Side-chain swaps in a nanobody against a bacterial WYL domain-containing protein

The target, a WYL domain-containing protein, has the sequence: MLKKVKDAALSKGAKVAINAYIKEYGKMLKLNLDSEKKSITMEVLLEGEKEPLAVHVERYELTKENGKHFLKIYGIHTSRAWINTVAASYLEGKSFEIPEEYAKMLKVIV

The starting nanobody (VHH), numbered sequentially along its chain, is: QVQLVESGGGLVQPGGSLRLSCAASGFTLRSKFTSWVRQAPGEGFEWVSSIFNYGIVVDGDSAKGRFTTSRDDAKNTLYLQMSNLQPEDTGVYYCATIRKNDDTLEVESWGQGTQVTVSS

Predicted structure:
Amino acid sequence: MLKKVKDAALSKGAKVAINAYIKEYGKMLKLNLDSEKKSITMEVLLEGEKEPLAVHVERYELTKENGKHFLKIYGIHTSRAWINTVAASYLEGKSFEIPEEYAKMLKVIV
Amino acid sequence: QVQLVESGGGLVQPGGSLRLSCAASGFTLRSKFTSWVRQAPGEGFEWVSSIFNYGIVVDGDSAKGRFTTSRDDAKNTLYLQMSNLQPEDTGVYYCATIRKNDDTLEVESWGQGTQVTVSS
């Protein structure tokens, strides 16, 4: 029961953080996070496309720098192989800032 | 003294709607991590939804698309608006406060629950 609460809260925080970064390129439709495996699955509707792109993140990290909270993601794989090289390079090593109200939500669960 | 009292349950037909309430006393709901949890007959507890001290709502699988969680800070009351109810939604619905204890989450306080029965 309570793991599902943790995963859902983390998913909401991660979705907000990542979507703020990718909003010029597409729209995050869905994000599910597994806090035990430290993995993420996403569906992203790229601008101009009709079918969602499936994205899998092998590992995420939560970090804190200068009083701000960040999500980092690693091991990005998508349902379209040609996109893997481009999208993964663009997003790999990127720090996604978690907005303050969502960071405060996450403090009560992590 | 801390108290949570659920109400608004009852018997409804499939497709029906109910609004559950959880009145809190002895503390301020706004300051707490609060959840709706349900238990079907002969089953374990299922998480329905949570609302955080800053008003952010996170829904469980059973709530998505059908249930809406809200909080009225002036009345110190948590609500669960349920729609399109089905027989599998039958059970006792509780509100609970959740706290973090080291690396784990635990229920701090429970209400007595309110019965929801969906039957034709």
């Amino acid at each position: 029961m309570l793991k599902k609460v943790k995963d859902a809260a983390l998913s909401k925080g991660a979705k907000v953080a990542i979507n703020a970064y990718i909003k010029e390129y597409g729209k995050m439709l869905k994000l599910n996070l597994d806090s035990e495996k430290k993995s993420i699955t996403m569906e992203v509707l790229l601008e101009g496309e009709k079918e969602p792109l499936a994205v899998h993140v092998e590992r995420y990290e939560l970090t804190k720098e200068n009083g701000k909270h960040f999500l980092k993601i690693y091991g990005i794989h998508t349902s379209r192989a040609w996109i893997n090289t481009v999208a993964a390079s663009y997003l790999e090593g990127k720090s996604f800032e978690i907005p303050e109200e969502y960071a405060k939500m996450l403090k009560v669960i992590v | 003294q801390v108290q949570l009292v659920e109400s608004g349950g009852g018997l409804v037909q499939p497709g029906g709607s109910l609004r559950l309430s959880c009145a809190a006393s002895g503390f301020t709901l706004r300051s707490k991590f609060t959840s709706w949890v349900r238990q079907a007959p002969g089953e374990g507890f299922e998480w329905v939804s949570s609302i955080f001290n800053y008003g952010i709502v996170v829904d469980g699988d059973s709530a998505k698309g059908r249930f809406t969680t809200s909080r009225d800070d002036a009345k110190n009351t948590l609500y669960l608006q349920m729609s399109n109810l089905q027989p599998e939604d039958t059970g006792v619905y509780y509100c609970a406060t959740i706290r973090k204890n080291d690396d784990t989450l635990e229920v701090e306080s429970w209400g007595q629950g309110t019965q929801v029965t969906v039957s034709s």

All structures and binding effects described here are predicted by computation and have not been measured.

1. The swap K100D, in CDR3, ranks far lower than the starting design, which is the initial reference. The nanobody's Lys100 lies against Val108, Ile109 and Val110 at the target's C-terminus and hydrogen-bonds to the Val110 backbone. With aspartate, no reliable complex is predicted. A short, acidic side chain probably replaces neither the lysine's reach nor its hydrogen-bond donor.

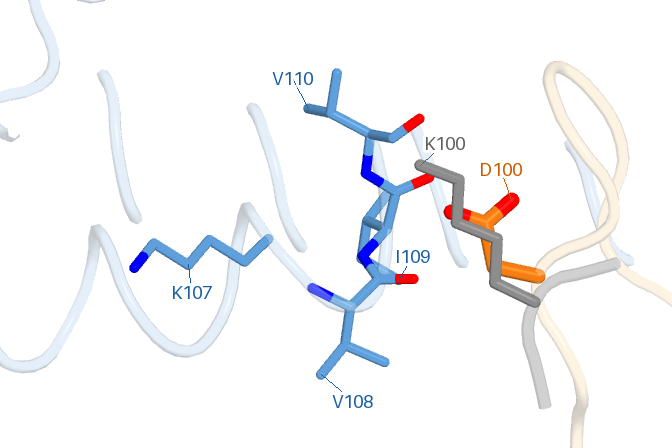
K100D beside target Lys107 to Val110, with the old side chain gray, the new one orange and target residues blue. These views use one predicted model apiece and draw its polar contacts as dashes; a bond that most other predictions lack is treated as absent in the text.

2. F52Q/K100M also ranks far lower. In the reference, Phe52 of CDR2 covers a nonpolar patch formed by target Ala9, Met105, Val108 and Ile109, but the new design has no dependable placement. Glutamine brings a polar amide to that patch, while methionine keeps much of lysine's length without its amino group. Either could be responsible.

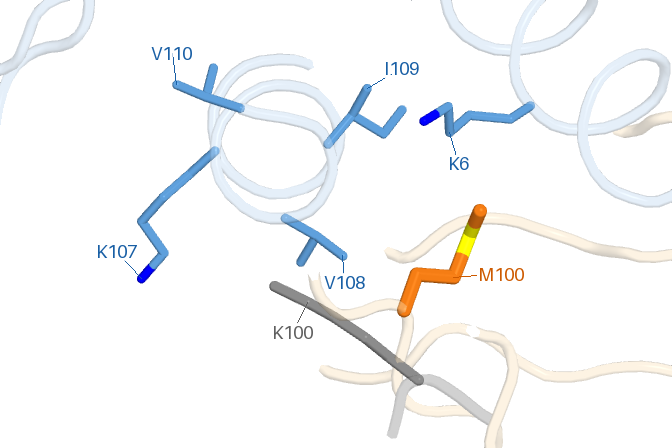
K100M with target Lys6 and Lys107 to Val110.

3. With Y54K/I56D/I98R, the design ranks far below the reference. Originally, Tyr54 in CDR2 rests on target Lys104, Ile56 sits among target Lys12, Glu101, Tyr102 and Met105, and Ile98 in CDR3 meets target Leu2. The binding mode now becomes uncertain. Placing charges at these packing positions is a plausible cause, though their effects cannot be separated.

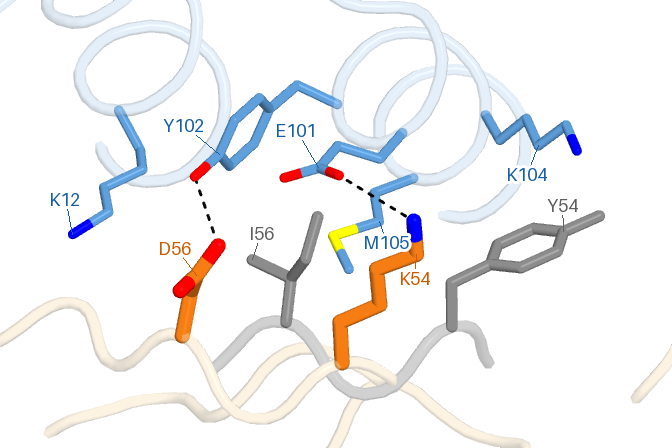
I56D and Y54K with target Lys12, Glu101, Tyr102, Lys104 and Met105.

4. Y54S alone ranks lower. Serine gives up the tyrosine's contact with target Lys104 and only grazes Glu101, although the nanobody's Phe33 gains a contact with target Val108. A small polar residue seems to offer too little nonpolar surface here.

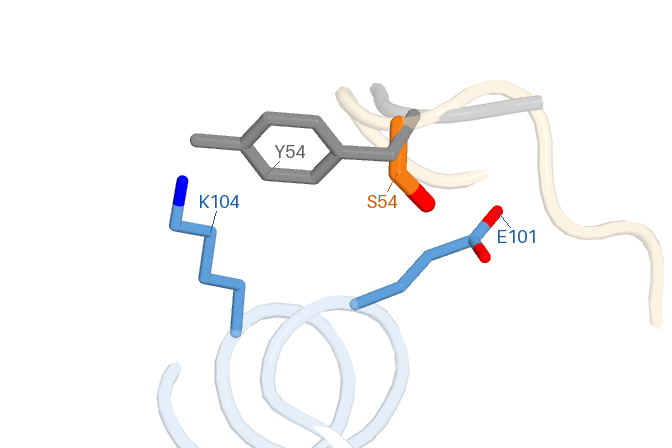
Y54S with target Glu101 and Lys104.

5. The pair F33L/F52Y ranks far lower. In the reference, Phe33 of CDR1 touches target Val5 and Ile109, adjoining the patch under Phe52. No trustworthy complex emerges once both change. Leucine removes a ring and tyrosine adds a hydroxyl to a nonpolar site, but this design cannot tell which matters.

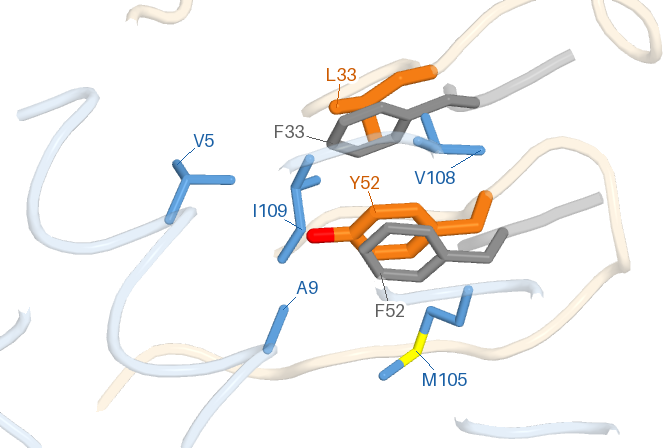
F52Y and F33L with target Val5, Ala9, Met105, Val108 and Ile109.

6. F33L by itself ranks higher and becomes the reference. Leu33 meets target Val108 instead of Val5 and Ile109. The nanobody's Val58 picks up target Lys12, while its Lys100 loses Val108. A smaller aliphatic group may fit more comfortably between the target's helices. The result also points to F52Y, alone or in combination, as the difficulty in design 5.

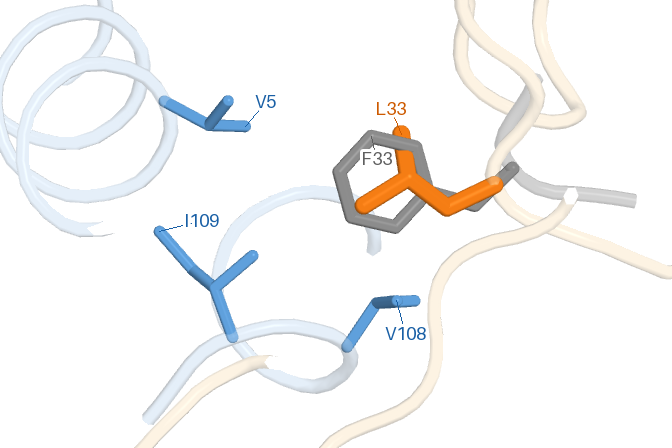
F33L with target Val5, Val108 and Ile109.

7. V107T, in CDR3, ranks level with the reference and is not kept. Valine only brushes target Met1 and Leu2, whereas the similarly shaped threonine settles against Leu2. Its added polarity may offset the closer contact.

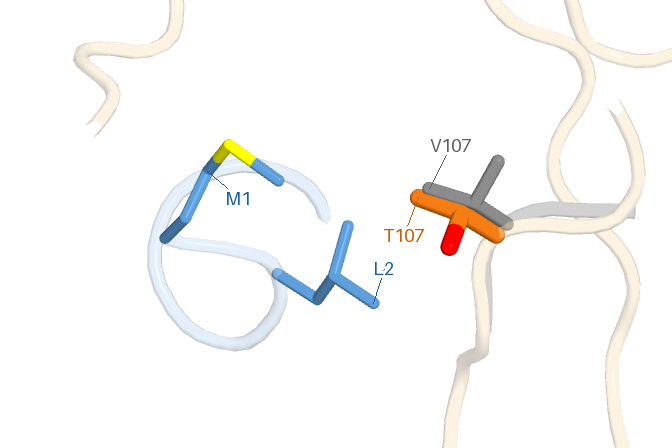
V107T with target Met1 and Leu2.

8. L33D/F52L/D103L ranks far lower. The reference has Leu33 on target Val108, Phe52 on its nonpolar patch and Asp103 of CDR3 just reaching target Lys6, but the new design cannot be placed with confidence. A carboxylate facing valine and the loss of the Phe52 ring are both plausible costs, and neither is tested separately.

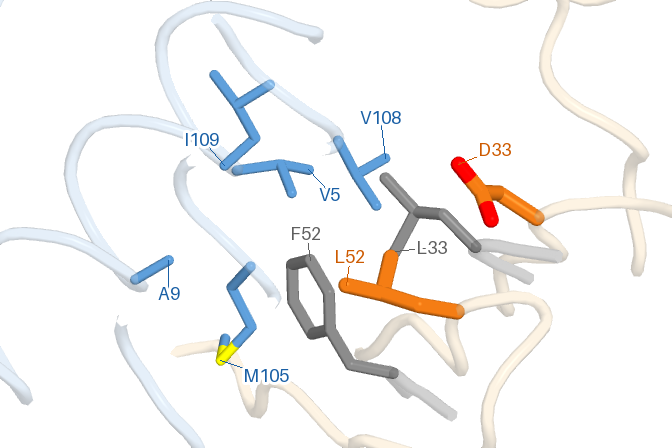
F52L and L33D with target Val5, Ala9, Met105, Val108 and Ile109.

9. D103E leaves the ranking essentially unchanged, so Asp103 stays. The marginal contact with target Lys6 becomes a hydrogen bond involving backbone. Such a bond, probably exposed to competing water, may be worth little.

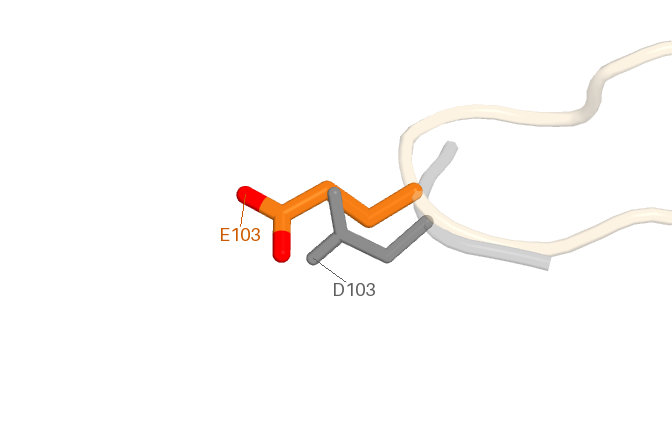
D103E, with no target residue near enough to be drawn.

10. The combination I56V/V58F/K100R ranks far below the reference. In CDR2, Ile56 had reached target Lys12, Glu101, Tyr102 and Met105, and Val58 had lain over Ala8, Ala9 and Lys12. The design yields no credible complex. Valine could underfill the first site, phenylalanine could crowd the second, and arginine might not reproduce the bond from Lys100 to target Val110.

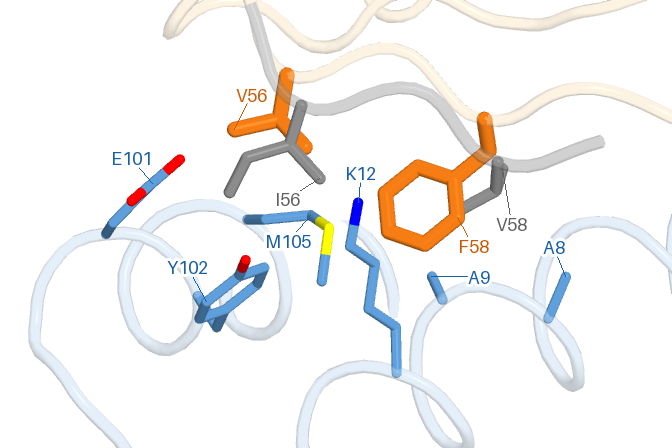
V58F and I56V with target Ala8, Ala9, Lys12, Glu101, Tyr102 and Met105.

11. L29I/N53P ranks higher, and both swaps join Leu33 in the reference. Position 29 in CDR1 makes no lasting target contact with either residue. Asn53 in CDR2 had none either, but proline now presses on target Val108, while the nanobody's Val58 loses target Lys12. Proline may add nonpolar contact and stiffen the loop, although an indirect contribution from Ile29 remains possible.

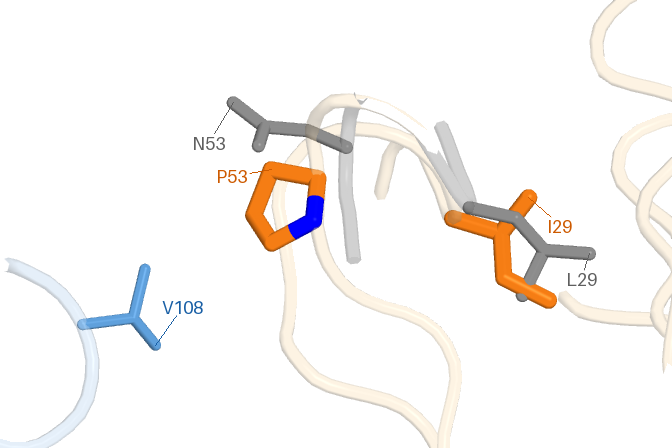
N53P and L29I with target Val108.

12. Y54V/E106I/V107W ranks higher and is carried forward whole. Val54 meets target Met105 where tyrosine had met Lys104. In CDR3, Trp107 lies against target Met1 and Leu2, which valine only brushed, and Ile106 stays as marginal to Leu2 as glutamate was. The nanobody's Ile98 also gains target Val5. Better nonpolar coverage at both ends of the target is a reasonable explanation, but no single swap can be credited.

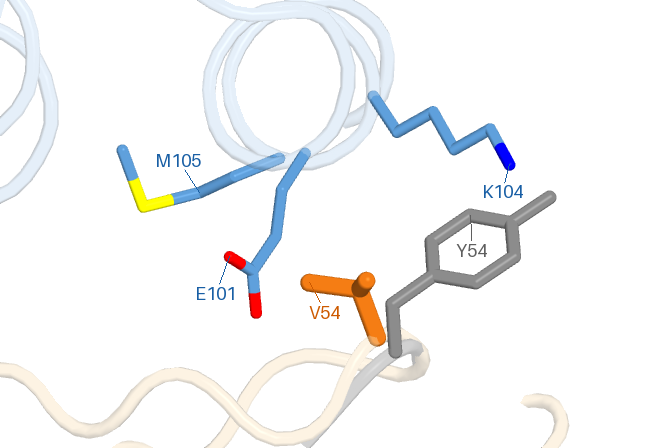
Y54V with target Glu101, Lys104 and Met105.

13. V58P/W107Y ranks lower than this new reference. Pro58 still meets target Ala8 and Ala9, and Tyr107 still meets Met1 and Leu2, but the backbone hydrogen bond from the nanobody's Val57 to target Lys12 disappears. Proline may distort the neighbouring backbone, and tyrosine offers less nonpolar surface than tryptophan.

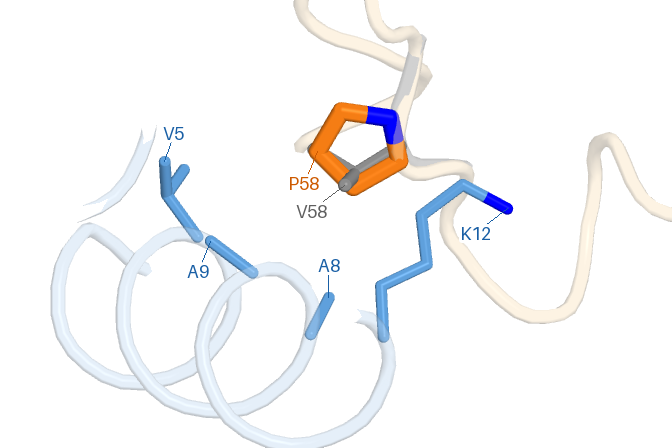
V58P with target Val5, Ala8, Ala9 and Lys12.

14. The single swap L33Y ranks far lower. Tyrosine reaches target Val5 and Ile109 as well as the Val108 that leucine touched, while the nanobody's Val54 loses target Met105. Wider contact is therefore no guarantee of a better design. The order leucine, phenylalanine, tyrosine suggests that ring bulk is unwelcome here, and a hydroxyl among nonpolar residues more so.

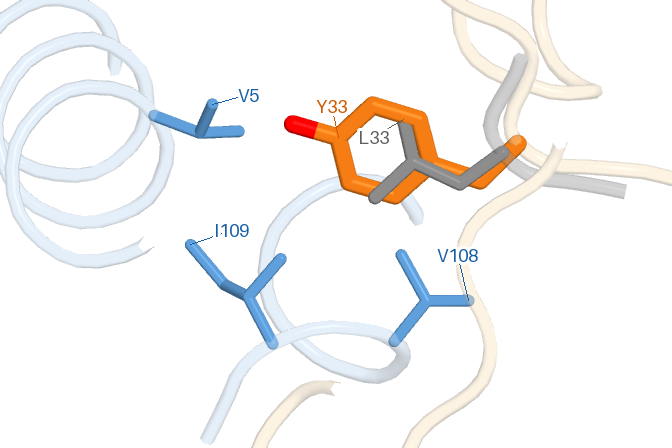
L33Y with target Val5, Val108 and Ile109.

15. S50Q/V57T, both in CDR2, ranks lower. Gln50 bears on target Val5, which serine scarcely reached, and Thr57 retains the backbone bond to target Lys12. The nanobody's Val58 regains Lys12, but its Lys100 loses target Ile109. Glutamine may be too large for the space, though threonine could share the cost.

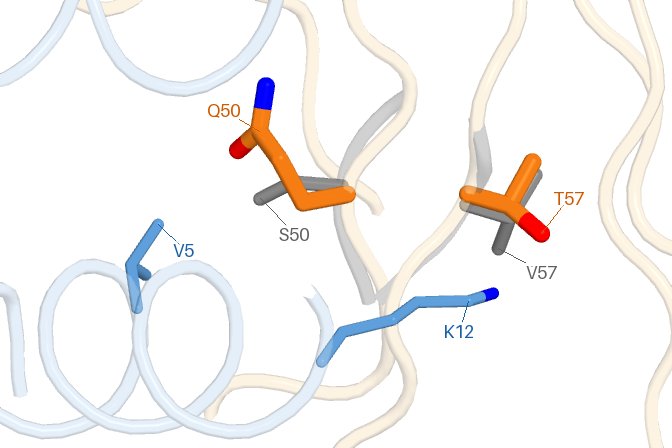
V57T and S50Q with target Val5 and Lys12.

16. S50L likewise ranks below the reference. Leucine also makes fuller contact with target Val5. The nanobody's Asp103 gains a backbone hydrogen bond with target Lys6, which Leu105 now touches too, but framework Trp47 loses target Lys4 and Ile98 loses Val5. Since polar and nonpolar replacements both appear in poorer designs, size is the likelier problem at position 50.

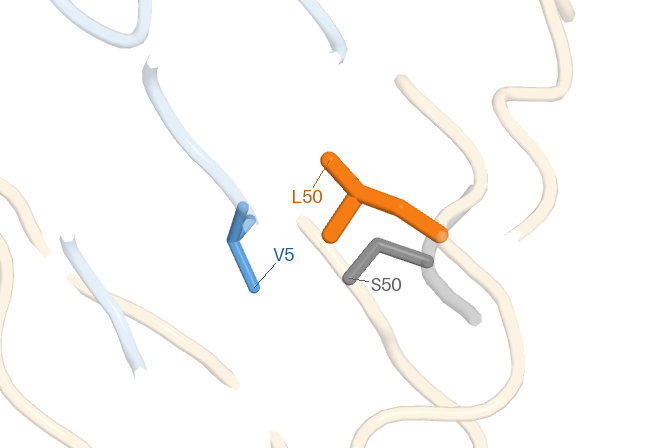
S50L with target Val5.

17. With F52Y/L105Y, the design ranks far lower. Tyr52 keeps the partners of phenylalanine, and Tyr105 in CDR3 extends leucine's contacts with target Leu2 and Ile109 to Val5, Lys6 and Val108. Meanwhile, the nanobody's Leu33 loses target Val108 and its Lys100 loses Ile109. Tyr105 may displace these neighbours, and a poorly accommodated hydroxyl at position 52 would agree with design 5.

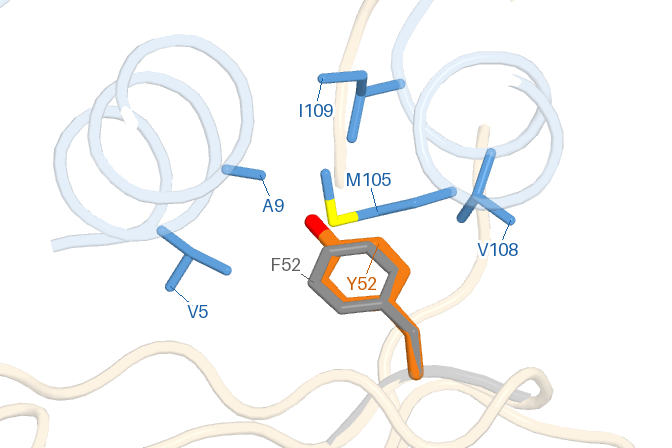
F52Y with target Val5, Ala9, Met105, Val108 and Ile109.

18. V57F/V58W/L105I ranks far lower. In the reference, Val57 bonds through its backbone to target Lys12, Val58 lies on Ala8 and Ala9, and Leu105 touches Leu2 and Ile109. The predicted complex is now unreliable. As in design 10, an aromatic residue at position 58 may not fit against the helix, but the other swaps could also contribute.

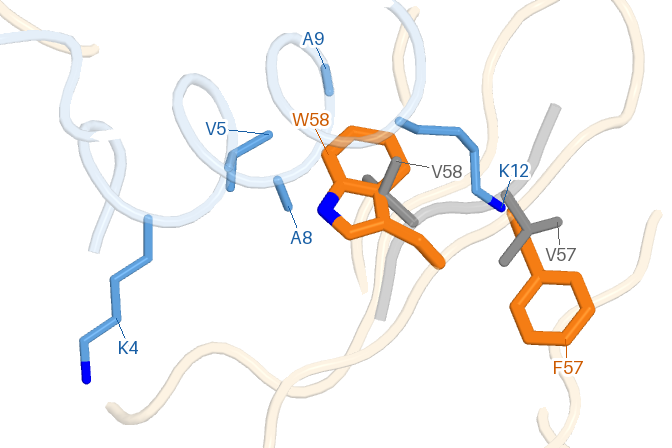
V58W and V57F, laid onto the earlier design's pose, with target Lys4, Val5, Ala8, Ala9 and Lys12.

The best design overall is design 12, which carries L29I/F33L/N53P/Y54V/E106I/V107W. It ranks far higher than the start, and its interface is predicted with confidence. Its sequence is: QVQLVESGGGLVQPGGSLRLSCAASGFTIRSKLTSWVRQAPGEGFEWVSSIFPVGIVVDGDSAKGRFTTSRDDAKNTLYLQMSNLQPEDTGVYYCATIRKNDDTLIWESWGQGTQVTVSS

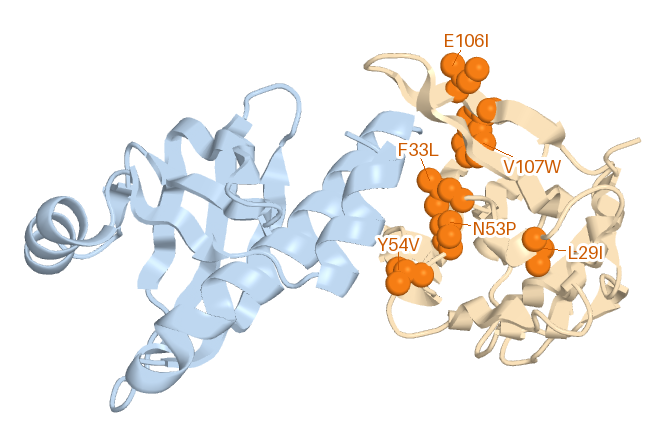
The final complex, with the target pale blue, the nanobody pale orange and side chains that differ from the start as orange spheres.

The predictions favor a closely fitted, mostly nonpolar surface over the target's N-terminal and C-terminal helices. At its centre, the nanobody's Phe52 covers target Ala9, Met105, Val108 and Ile109. Compact nonpolar residues surround it: Leu33 and Pro53 on target Val108, Val54 on Met105, Ile56 between Lys12 and the C-terminal helix, and Val58 on Ala8 and Ala9.

At the target's N-terminus, Met1 is met by the nanobody's framework Val37, Phe45 and Trp47 and by Trp107, while Leu2 is met by Ile98, Leu105 and Trp107. The favored polar anchors are the nanobody's Lys100, hydrogen-bonded to the backbone of target Lys107 and Val110, and its Val57 backbone, bonded to target Lys12.

In the nanobody, single swaps argue against aspartate at position 100, tyrosine at 33, serine at 54 and leucine in place of the small Ser50. Combined swaps argue, less directly, against replacing Phe52, putting charges at nonpolar contacts, or placing proline or an aromatic residue at 58. Added contacts often come at the expense of existing ones, so the predictions favor side chains that fit the available space over those that simply touch more of the target.